Interviewer: How does an antibody grip a site where greasy leucines on a helix sit among charged side chains, next to a polar loop? That is the problem posed by the beta subunit of an aromatic-ring-hydroxylating dioxygenase from Pseudomonadota.

The target sequence is: MQMIDQDLHSLLLHHAVDRFNAAYAATLDDRRFNEWPECFVEDARYKVQARENFDRGLPLALLALESQGMLRDRIYGTSQTIYHGPYYTRHVVSPARITHAGEGTADDPIRAEANYAVFRTKPGSVSEVYQVGRYIDAFVNTDNGLKLQSRTCVYDSEMVLNSLIYPV

The starting antibody Fv is: VH: QITLKESGPTLVKPTQTLTLTCTFSGFTPVILHILDSWIRQPPGKALEWLASISQFGREIYNPSLKSRLTVTKDTSKNQVVLTMTNMDPVDTATYYCARAVLNMLLYWGQGTLVTVSS VL: DIQMTQSPSSLSTSVGDRVTITCRASQDIRDYVAWYQQKPGKAPKLLIYDASYLHSGVASRFSGSGSGTDFTFTISSLQPEDVATYFCQQTYTEVFTFGQGTKLEIK

Computed backbone of the complex, before any changes:
Amino acid sequence: MQMIDQDLHSLLLHHAVDRFNAAYAATLDDRRFNEWPECFVEDARYKVQARENFDRGLPLALLALESQGMLRDRIYGTSQTIYHGPYYTRHVVSPARITHAGEGTADDPIRAEANYAVFRTKPGSVSEVYQVGRYIDAFVNTDNGLKLQSRTCVYDSEMVLNSLIYPV
Amino acid sequence: QITLKESGPTLVKPTQTLTLTCTFSGFTPVILHILDSWIRQPPGKALEWLASISQFGREIYNPSLKSRLTVTKDTSKNQVVLTMTNMDPVDTATYYCARAVLNMLLYWGQGTLVTVSS
Amino acid sequence: DIQMTQSPSSLSTSVGDRVTITCRASQDIRDYVAWYQQKPGKAPKLLIYDASYLHSGVASRFSGSGSGTDFTFTISSLQPEDVATYFCQQTYTEVFTFGQGTKLEIK
């Protein structure tokens, strides 16, 4: 076993996850919402959960989507809502941390984390924080590249949002 | 460390079918997007990609040559096979197999020169 | 197909000189460019990926930059062992396309 090959594959894995997160962010920030469900496998899970509930192991989440189909349904609703209020969003995502370098299969996914901040800017106003938190991810390698088996967005706000209009 | 080796005929007559085999050996770590690829290079000229096959069996062909190319994979033998029909002297080139990871050609065979002449 | 137009086609310069090679893509490919070195009789060797990332084991005198359609490859101080042909490749699509190559020689 050569150490150079293992170092290269670890570097490429981090690079691939970072590239995924950049494309994911751009998809949402450029309002290409129809492409967002394609970041996920068919039976993927997407959850937005308050830090307190996550840390306590409680099931309560602001948003929980249990399939790619539910992601598509959510995006349809979001598109109807935001068409009349042209807010800008901007994701800032930290370098990823690989927490488990799995085989990239459904049974042994690649696990990663990254910090995120999403800002919202109304035309004519200063930018404001929309949500800050941490992605906790499972990735599967597919013939179309890396896709999320799950993304749990653990946000730090103690305040409960009335609704989560924009995906994070 | 992974290694790749091309094998097949080095001389082919015009109109014949070329079959080249790429044999993979050594450690192959889990890689997120792998395309096992065939690239050729005529003497003194640029590289030309011919075909790829993904780790999931999806075949991709250079559109300008698609009618002449077939790529297949034998996972049990760790082999990828290229077939190119109706060879012509202009097809004289060094043929490489290579493994692309994230569309970057990281691992290359040594190449095999195939001469097409009467 | 995404065309990669590379210049110059050949370059002759002195040891220690700075070498600059450019590639232009026919469409926006973000930073999805790789650069290869090919010595006579040998397969190409990856030097740079995603426009600016140095591949493992590659000397630090090699660098790359650019985004969108215009990309630059640089050797900061040419060494005798750098005599080779250099190619760019777009990595944006699975239909791989290459620049025509730049043959680098020493005066």

Designer: Every structure and binding outcome here comes from computation rather than measurement. The prefixes H: and L: mark the binder's heavy and light chains, and unprefixed residues belong to the target. Numbering runs sequentially along each chain.

Interviewer: What does H:p.Met104Asn/L:p.Tyr49Leu/L:p.Asp50Asn do?

Designer: It is expected to reduce affinity greatly. In the starting design, the framework residue L:Tyr49 rests against Leu12 and His15, while L:Asp50 in CDR-L2 hydrogen-bonds to His15 and forms a salt bridge with Arg19. H:Met104 in CDR-H3 only grazes Leu12. The mutant cannot be placed reliably, and no single substitution can take the blame.

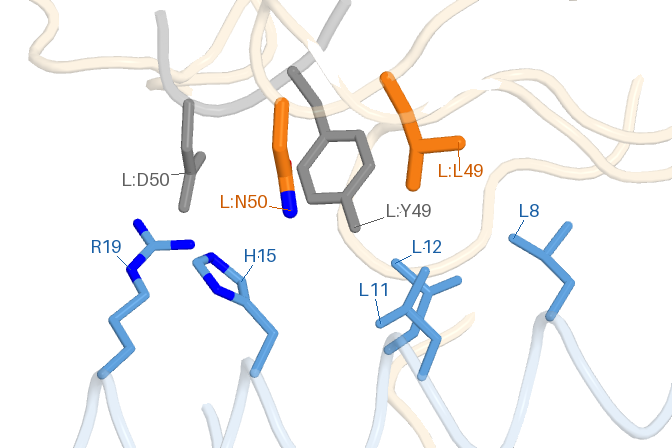
L:p.Asp50Asn and L:p.Tyr49Leu near Leu12, His15 and Arg19, with old side chains gray, new ones orange and target residues blue. Dashes in these pictures mark polar contacts in a single prediction; the text follows the consensus of the predictions, so the two can differ.

Interviewer: How about H:p.Leu32Phe/H:p.Leu102Asn/L:p.Arg30Ser?

Designer: A large reduction in affinity is expected. H:Leu32 in CDR-H1 lies against Leu13 and makes a backbone hydrogen bond to Asn141, H:Leu102 in CDR-H3 covers Ala16, and L:Arg30 in CDR-L1 has no lasting contact. Extra bulk or polarity may suit that nonpolar patch poorly, but the mutant's position is too uncertain to tell.

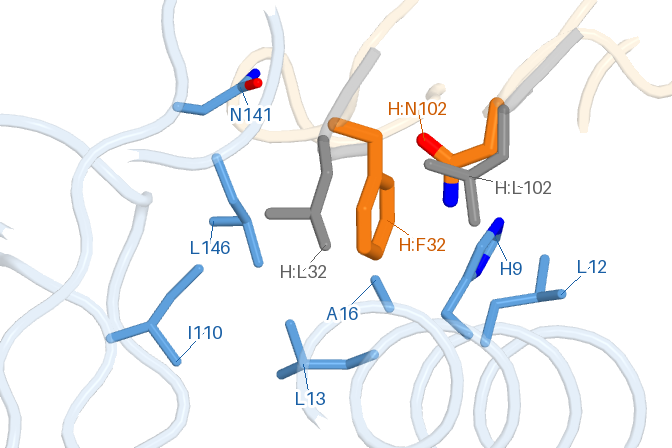
H:p.Leu32Phe and H:p.Leu102Asn, overlaid on the earlier design's pose, near Leu13, Ala16 and Asn141.

Interviewer: And H:p.Ser54Tyr/H:p.Met104Leu/L:p.Tyr49Leu?

Designer: This is also expected to reduce affinity sharply, so the start remains the incumbent, the best design so far. The small H:Ser54 in CDR-H2 hydrogen-bonds to Asp143, where tyrosine may not fit. The ring of L:Tyr49 goes too, and H:Met104 changes beside Leu12. No dependable complex emerges, and the effects cannot be separated.

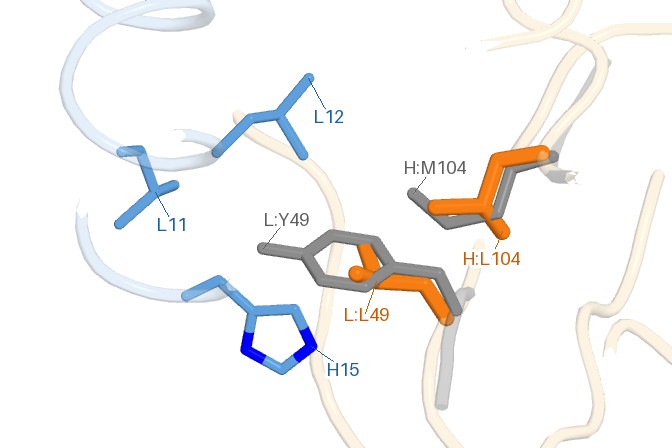
L:p.Tyr49Leu and H:p.Met104Leu, overlaid on the earlier design's pose, beside Leu11, Leu12 and His15.

Interviewer: What happens with H:p.His33Lys?

Designer: It is expected to enhance affinity, and becomes the incumbent. Histidine at this CDR-H1 position leans on Asp143. Lysine keeps that contact and adds a backbone hydrogen bond to Asn141. Its positive charge may also suit the acidic loop, although no salt bridge appears.

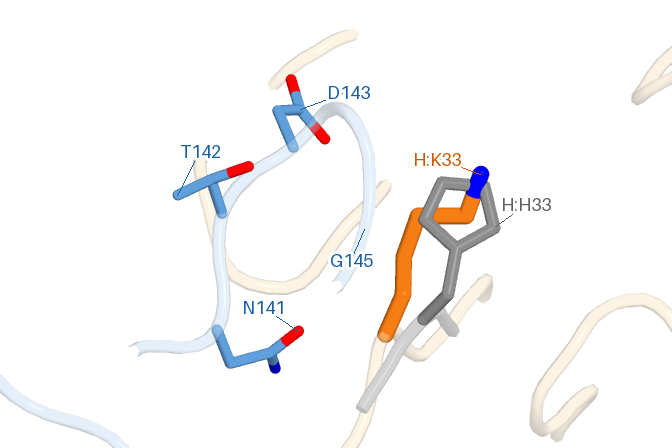
H:p.His33Lys beside Asn141, Thr142 and Asp143.

Interviewer: What about L:p.Tyr32Asp, in CDR-L1?

Designer: That is expected to reduce affinity. The tyrosine both lies along Arg19 and hydrogen-bonds to it. Aspartate offers a complementary charge, but the mutant has no trustworthy placement, so I can only infer that charge does not replace the ring's reach and surface.

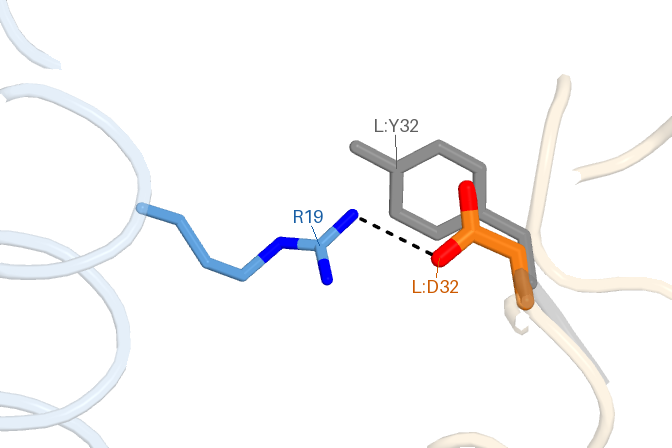
L:p.Tyr32Asp next to Arg19.

Interviewer: How does H:p.Leu32Met fare?

Designer: Affinity is expected to fall steeply. In the incumbent, H:Leu32 nestles against Leu12 and Leu13 while its backbone bonds to Asn141, linking helix and loop. Methionine is also hydrophobic, yet yields no reliable complex. Leucine's branched shape probably matters here.

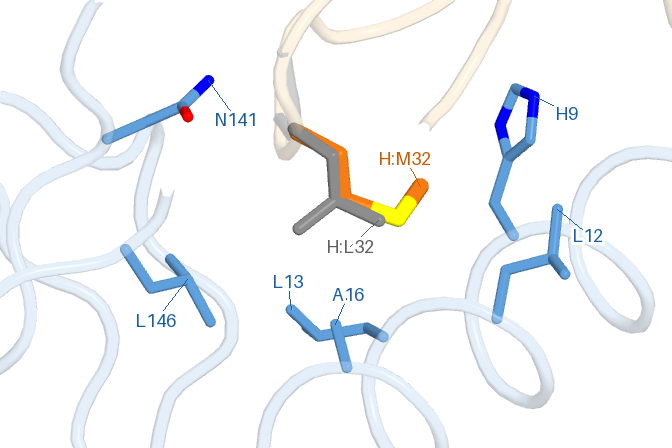
H:p.Leu32Met among Leu12, Leu13 and Asn141.

Interviewer: And L:p.Asp50Gly?

Designer: This substitution is expected to enhance affinity, and it joins H:Lys33 in the incumbent. Glycine gives up the hydrogen bond to His15 and the salt bridge with Arg19, merely brushing both. Hydrogen bonds from H:Tyr107 to His9 and from L:Tyr32 to Arg19 also vanish, while H:Leu102 gains contact with Leu12. With so much lost, the contacts do not readily explain the result.

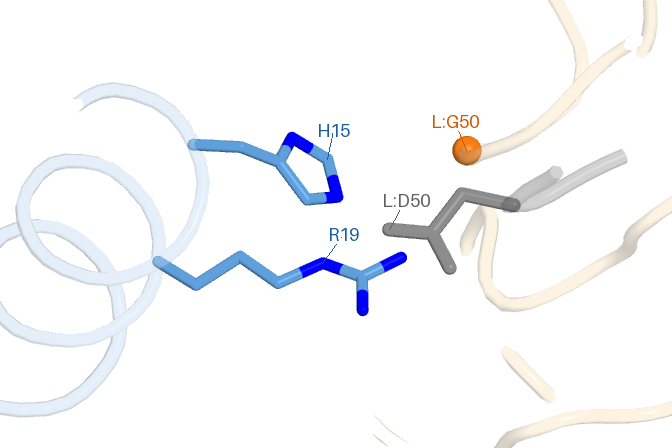
L:p.Asp50Gly beside His15 and Arg19.

Interviewer: What comes of H:p.Leu102Phe?

Designer: It is expected to reduce affinity greatly. The leucine now fits against Leu12 and Ala16, and with phenylalanine the binder finds no convincing position. Since the earlier mutant carrying asparagine here also fares badly, this spot may prefer a medium-sized aliphatic side chain.

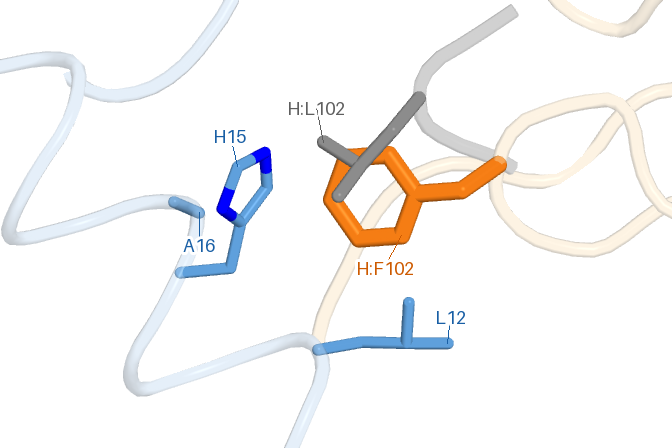
H:p.Leu102Phe near Leu12, His15 and Ala16.

Interviewer: What about H:p.Phe56Leu, in CDR-H2?

Designer: Expected affinity drops a long way. The phenylalanine lies across Thr142 and Asp143 in the target's loop. Leucine's contacts cannot be assigned with confidence, but a flat ring plausibly covers that loop better than a branched chain.

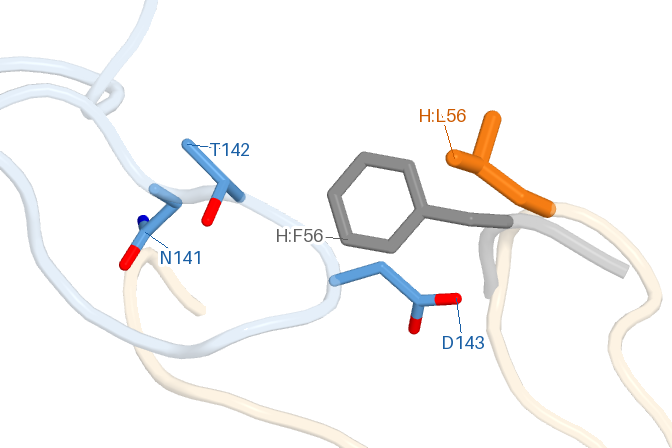
H:p.Phe56Leu, overlaid on the earlier design's pose, by Asn141, Thr142 and Asp143.

Interviewer: And H:p.Met104Leu/L:p.Tyr49Asn?

Designer: The pair is expected to reduce affinity severely. H:Met104 only skims Leu12, whereas L:Tyr49 presses on Leu12 and His15, and the mutant's arrangement is unresolved. The lost ring is the natural suspect, but every mutant that replaces it also changes H:Met104, so neither is isolated.

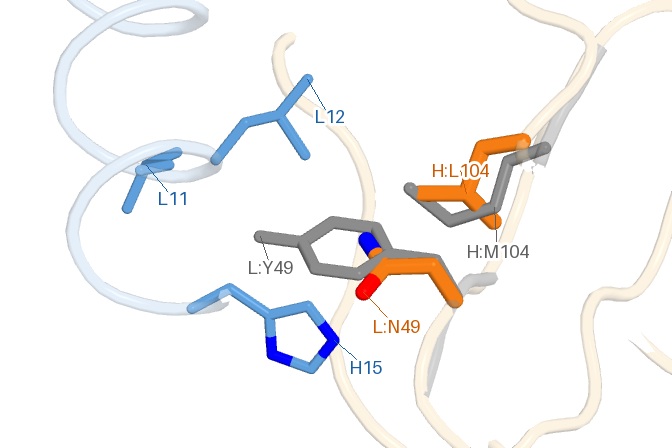
L:p.Tyr49Asn and H:p.Met104Leu, overlaid on the earlier design's pose, near Leu11, Leu12 and His15.

Interviewer: How does H:p.Val30Arg/L:p.Gly50Asp/L:p.Glu94Asp compare?

Designer: It is expected to enhance affinity, and all three substitutions carry forward. In CDR-H1, H:Val30 grazes His9 and Leu12, whereas arginine grazes Glu103 and Asn141. The restored L:Asp50 again bonds to His15 and pairs with Arg19. In CDR-L3, L:Asp94 just reaches Asp143, where glutamate has no steady partner.

Elsewhere, H:Val101 meets His9, H:Met104 settles against Leu12 and H:Tyr107 hydrogen-bonds to Asp5, while H:Leu102 leaves Leu12. Because removing L:Asp50 alone is favorable in the earlier background, its return cannot simply be given the credit.

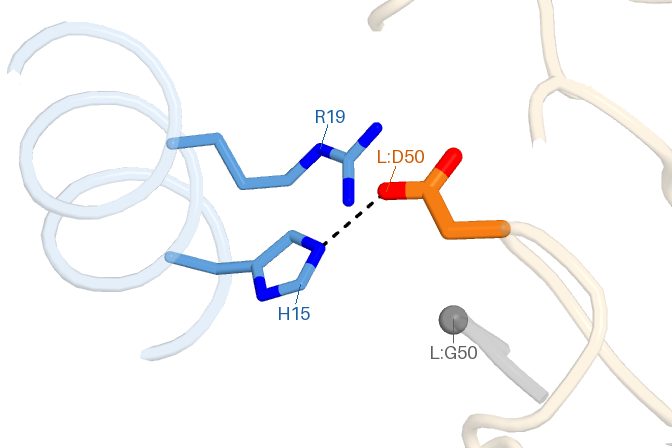
L:p.Gly50Asp beside His15 and Arg19.

Interviewer: What does H:p.Arg58Asn do?

Designer: A reduction in affinity is expected. Arginine at this CDR-H2 position rests on Asp143. Asparagine keeps that contact and adds a hydrogen bond, and CDR-H1 gains contacts with Asp5 and His9, but H:Phe56 comes away from Asp143. That loss, or the missing positive charge, may outweigh the gains.

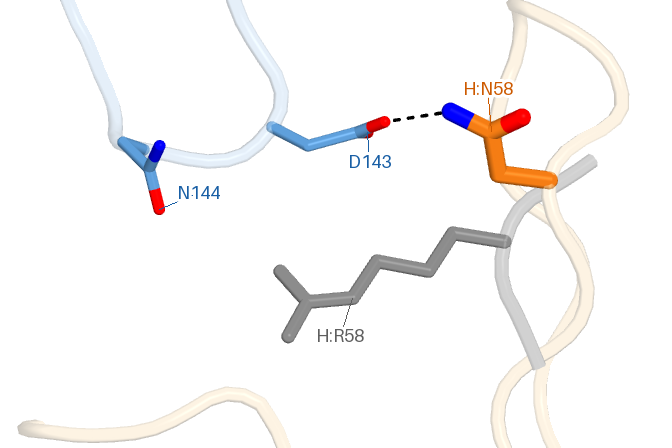
H:p.Arg58Asn near Asp143 and Asn144.

Interviewer: And H:p.Phe56Ser?

Designer: It is expected to reduce affinity greatly. The incumbent's ring spans Asn141, Thr142 and Asp143. Serine instead hydrogen-bonds to Asp143, and neighboring H:Gln55 gains a bond to Asn141. Together with the leucine result, this suggests that broad aromatic coverage is worth more here than added polar bonds.

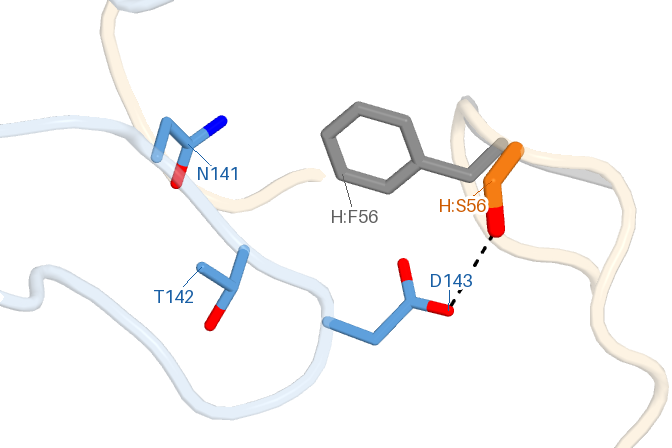
H:p.Phe56Ser beside Asn141, Thr142 and Asp143.

Interviewer: What about H:p.Tyr107Lys/L:p.Tyr32Asp/L:p.Asp50Trp?

Designer: Affinity is expected to be much reduced. H:Tyr107 in CDR-H3 hydrogen-bonds to Asp5 and His9, whereas lysine hardly reaches Asp5, and H:Val101 loses His9. L:Asp32 forms a salt bridge with Arg19, which the incumbent's tyrosine only brushes. L:Trp50 spreads over Leu12, His15 and Arg19 but forfeits aspartate's polar bonds. The new contacts apparently fail to compensate, though each substitution's share is unknown.

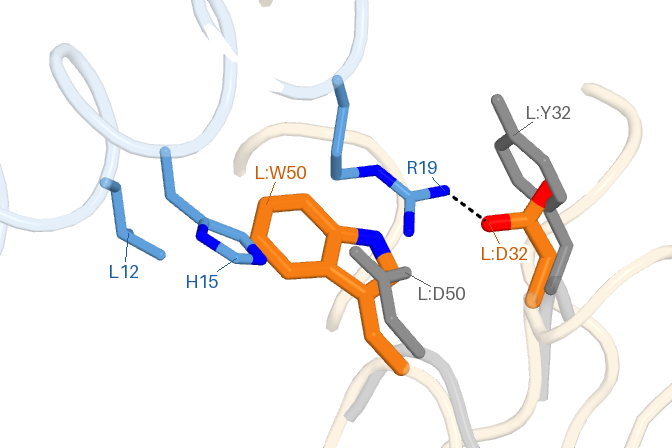
L:p.Asp50Trp and L:p.Tyr32Asp near Leu12, His15 and Arg19.

Interviewer: How does H:p.Ile31Pro/H:p.Val101Ile fare?

Designer: This mutant is expected to enhance affinity and becomes the incumbent. In CDR-H1, proline keeps isoleucine's contacts with Leu13 and Glu103, adding Ile110 and a backbone hydrogen bond to Asn141. In CDR-H3, H:Ile101 only skims His9 and Leu12, whereas valine sits against His9, and H:Met104 slips off Leu12. Meanwhile H:Ile2 gains a backbone bond to Asp5, and H:Thr28 and H:Leu32 meet His9. Proline may stiffen its loop in a useful shape, but neither substitution appears alone.

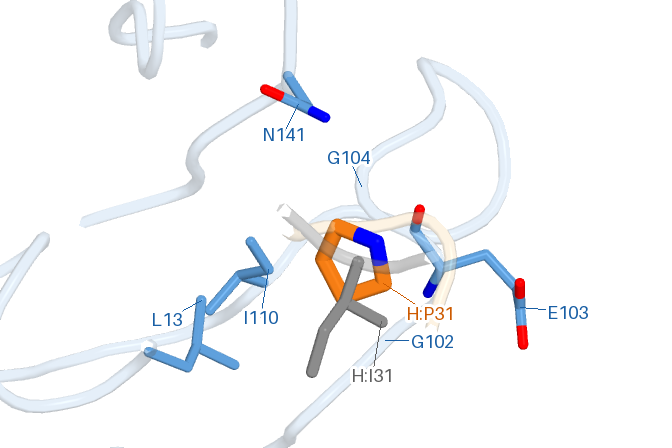
H:p.Ile31Pro among Leu13, Glu103, Ile110 and Asn141.

Interviewer: Which design is best overall?

Designer: That incumbent, which differs from the start by H:p.Val30Arg/H:p.Ile31Pro/H:p.His33Lys/H:p.Val101Ile/L:p.Glu94Asp. Together these are expected to enhance affinity greatly, and the interface is modelled with confidence.

Its sequence is: VH: QITLKESGPTLVKPTQTLTLTCTFSGFTPRPLKILDSWIRQPPGKALEWLASISQFGREIYNPSLKSRLTVTKDTSKNQVVLTMTNMDPVDTATYYCARAILNMLLYWGQGTLVTVSS VL: DIQMTQSPSSLSTSVGDRVTITCRASQDIRDYVAWYQQKPGKAPKLLIYDASYLHSGVASRFSGSGSGTDFTFTISSLQPEDVATYFCQQTYTDVFTFGQGTKLEIK

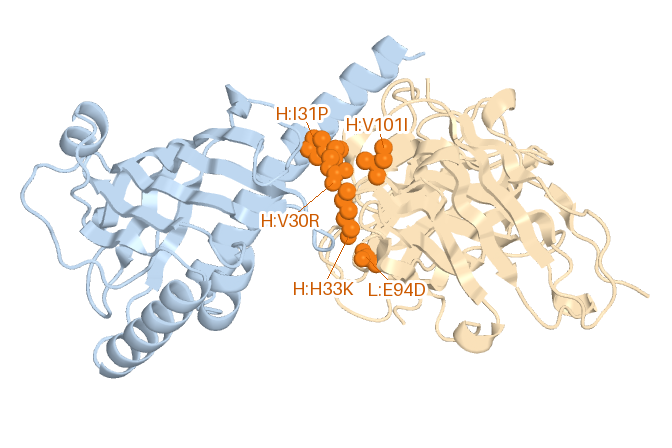
The whole final complex, with the target pale blue, the binder pale orange and side chains that differ from the start as orange spheres.

Interviewer: So what does this target want from a binder?

Designer: The predictions favor closely fitted nonpolar side chains on the helix around Leu12, Leu13 and Ala16, namely H:Leu32, H:Leu102 and probably the ring of L:Tyr49. On the loop from Asn141 to Asp143, they favor aromatic H:Phe56, positively charged H:Lys33 and H:Arg58, and perhaps the small hydroxyl-bearing H:Ser54. CDR-H1, carrying H:Pro31, joins the two regions through backbone bonds to Asn141.

Along the polar rim, they favor L:Tyr32 against Arg19 and, less certainly, H:Tyr107 bonding to Asp5 and His9. L:Asp50 pairs with Arg19 in the best design, but looks negotiable given the glycine result.

They argue against reshaping the two leucines, even with other hydrophobic residues, and against trading interface rings for smaller side chains. Here a new hydrogen bond or salt bridge is not enough, by itself, to signal higher predicted affinity.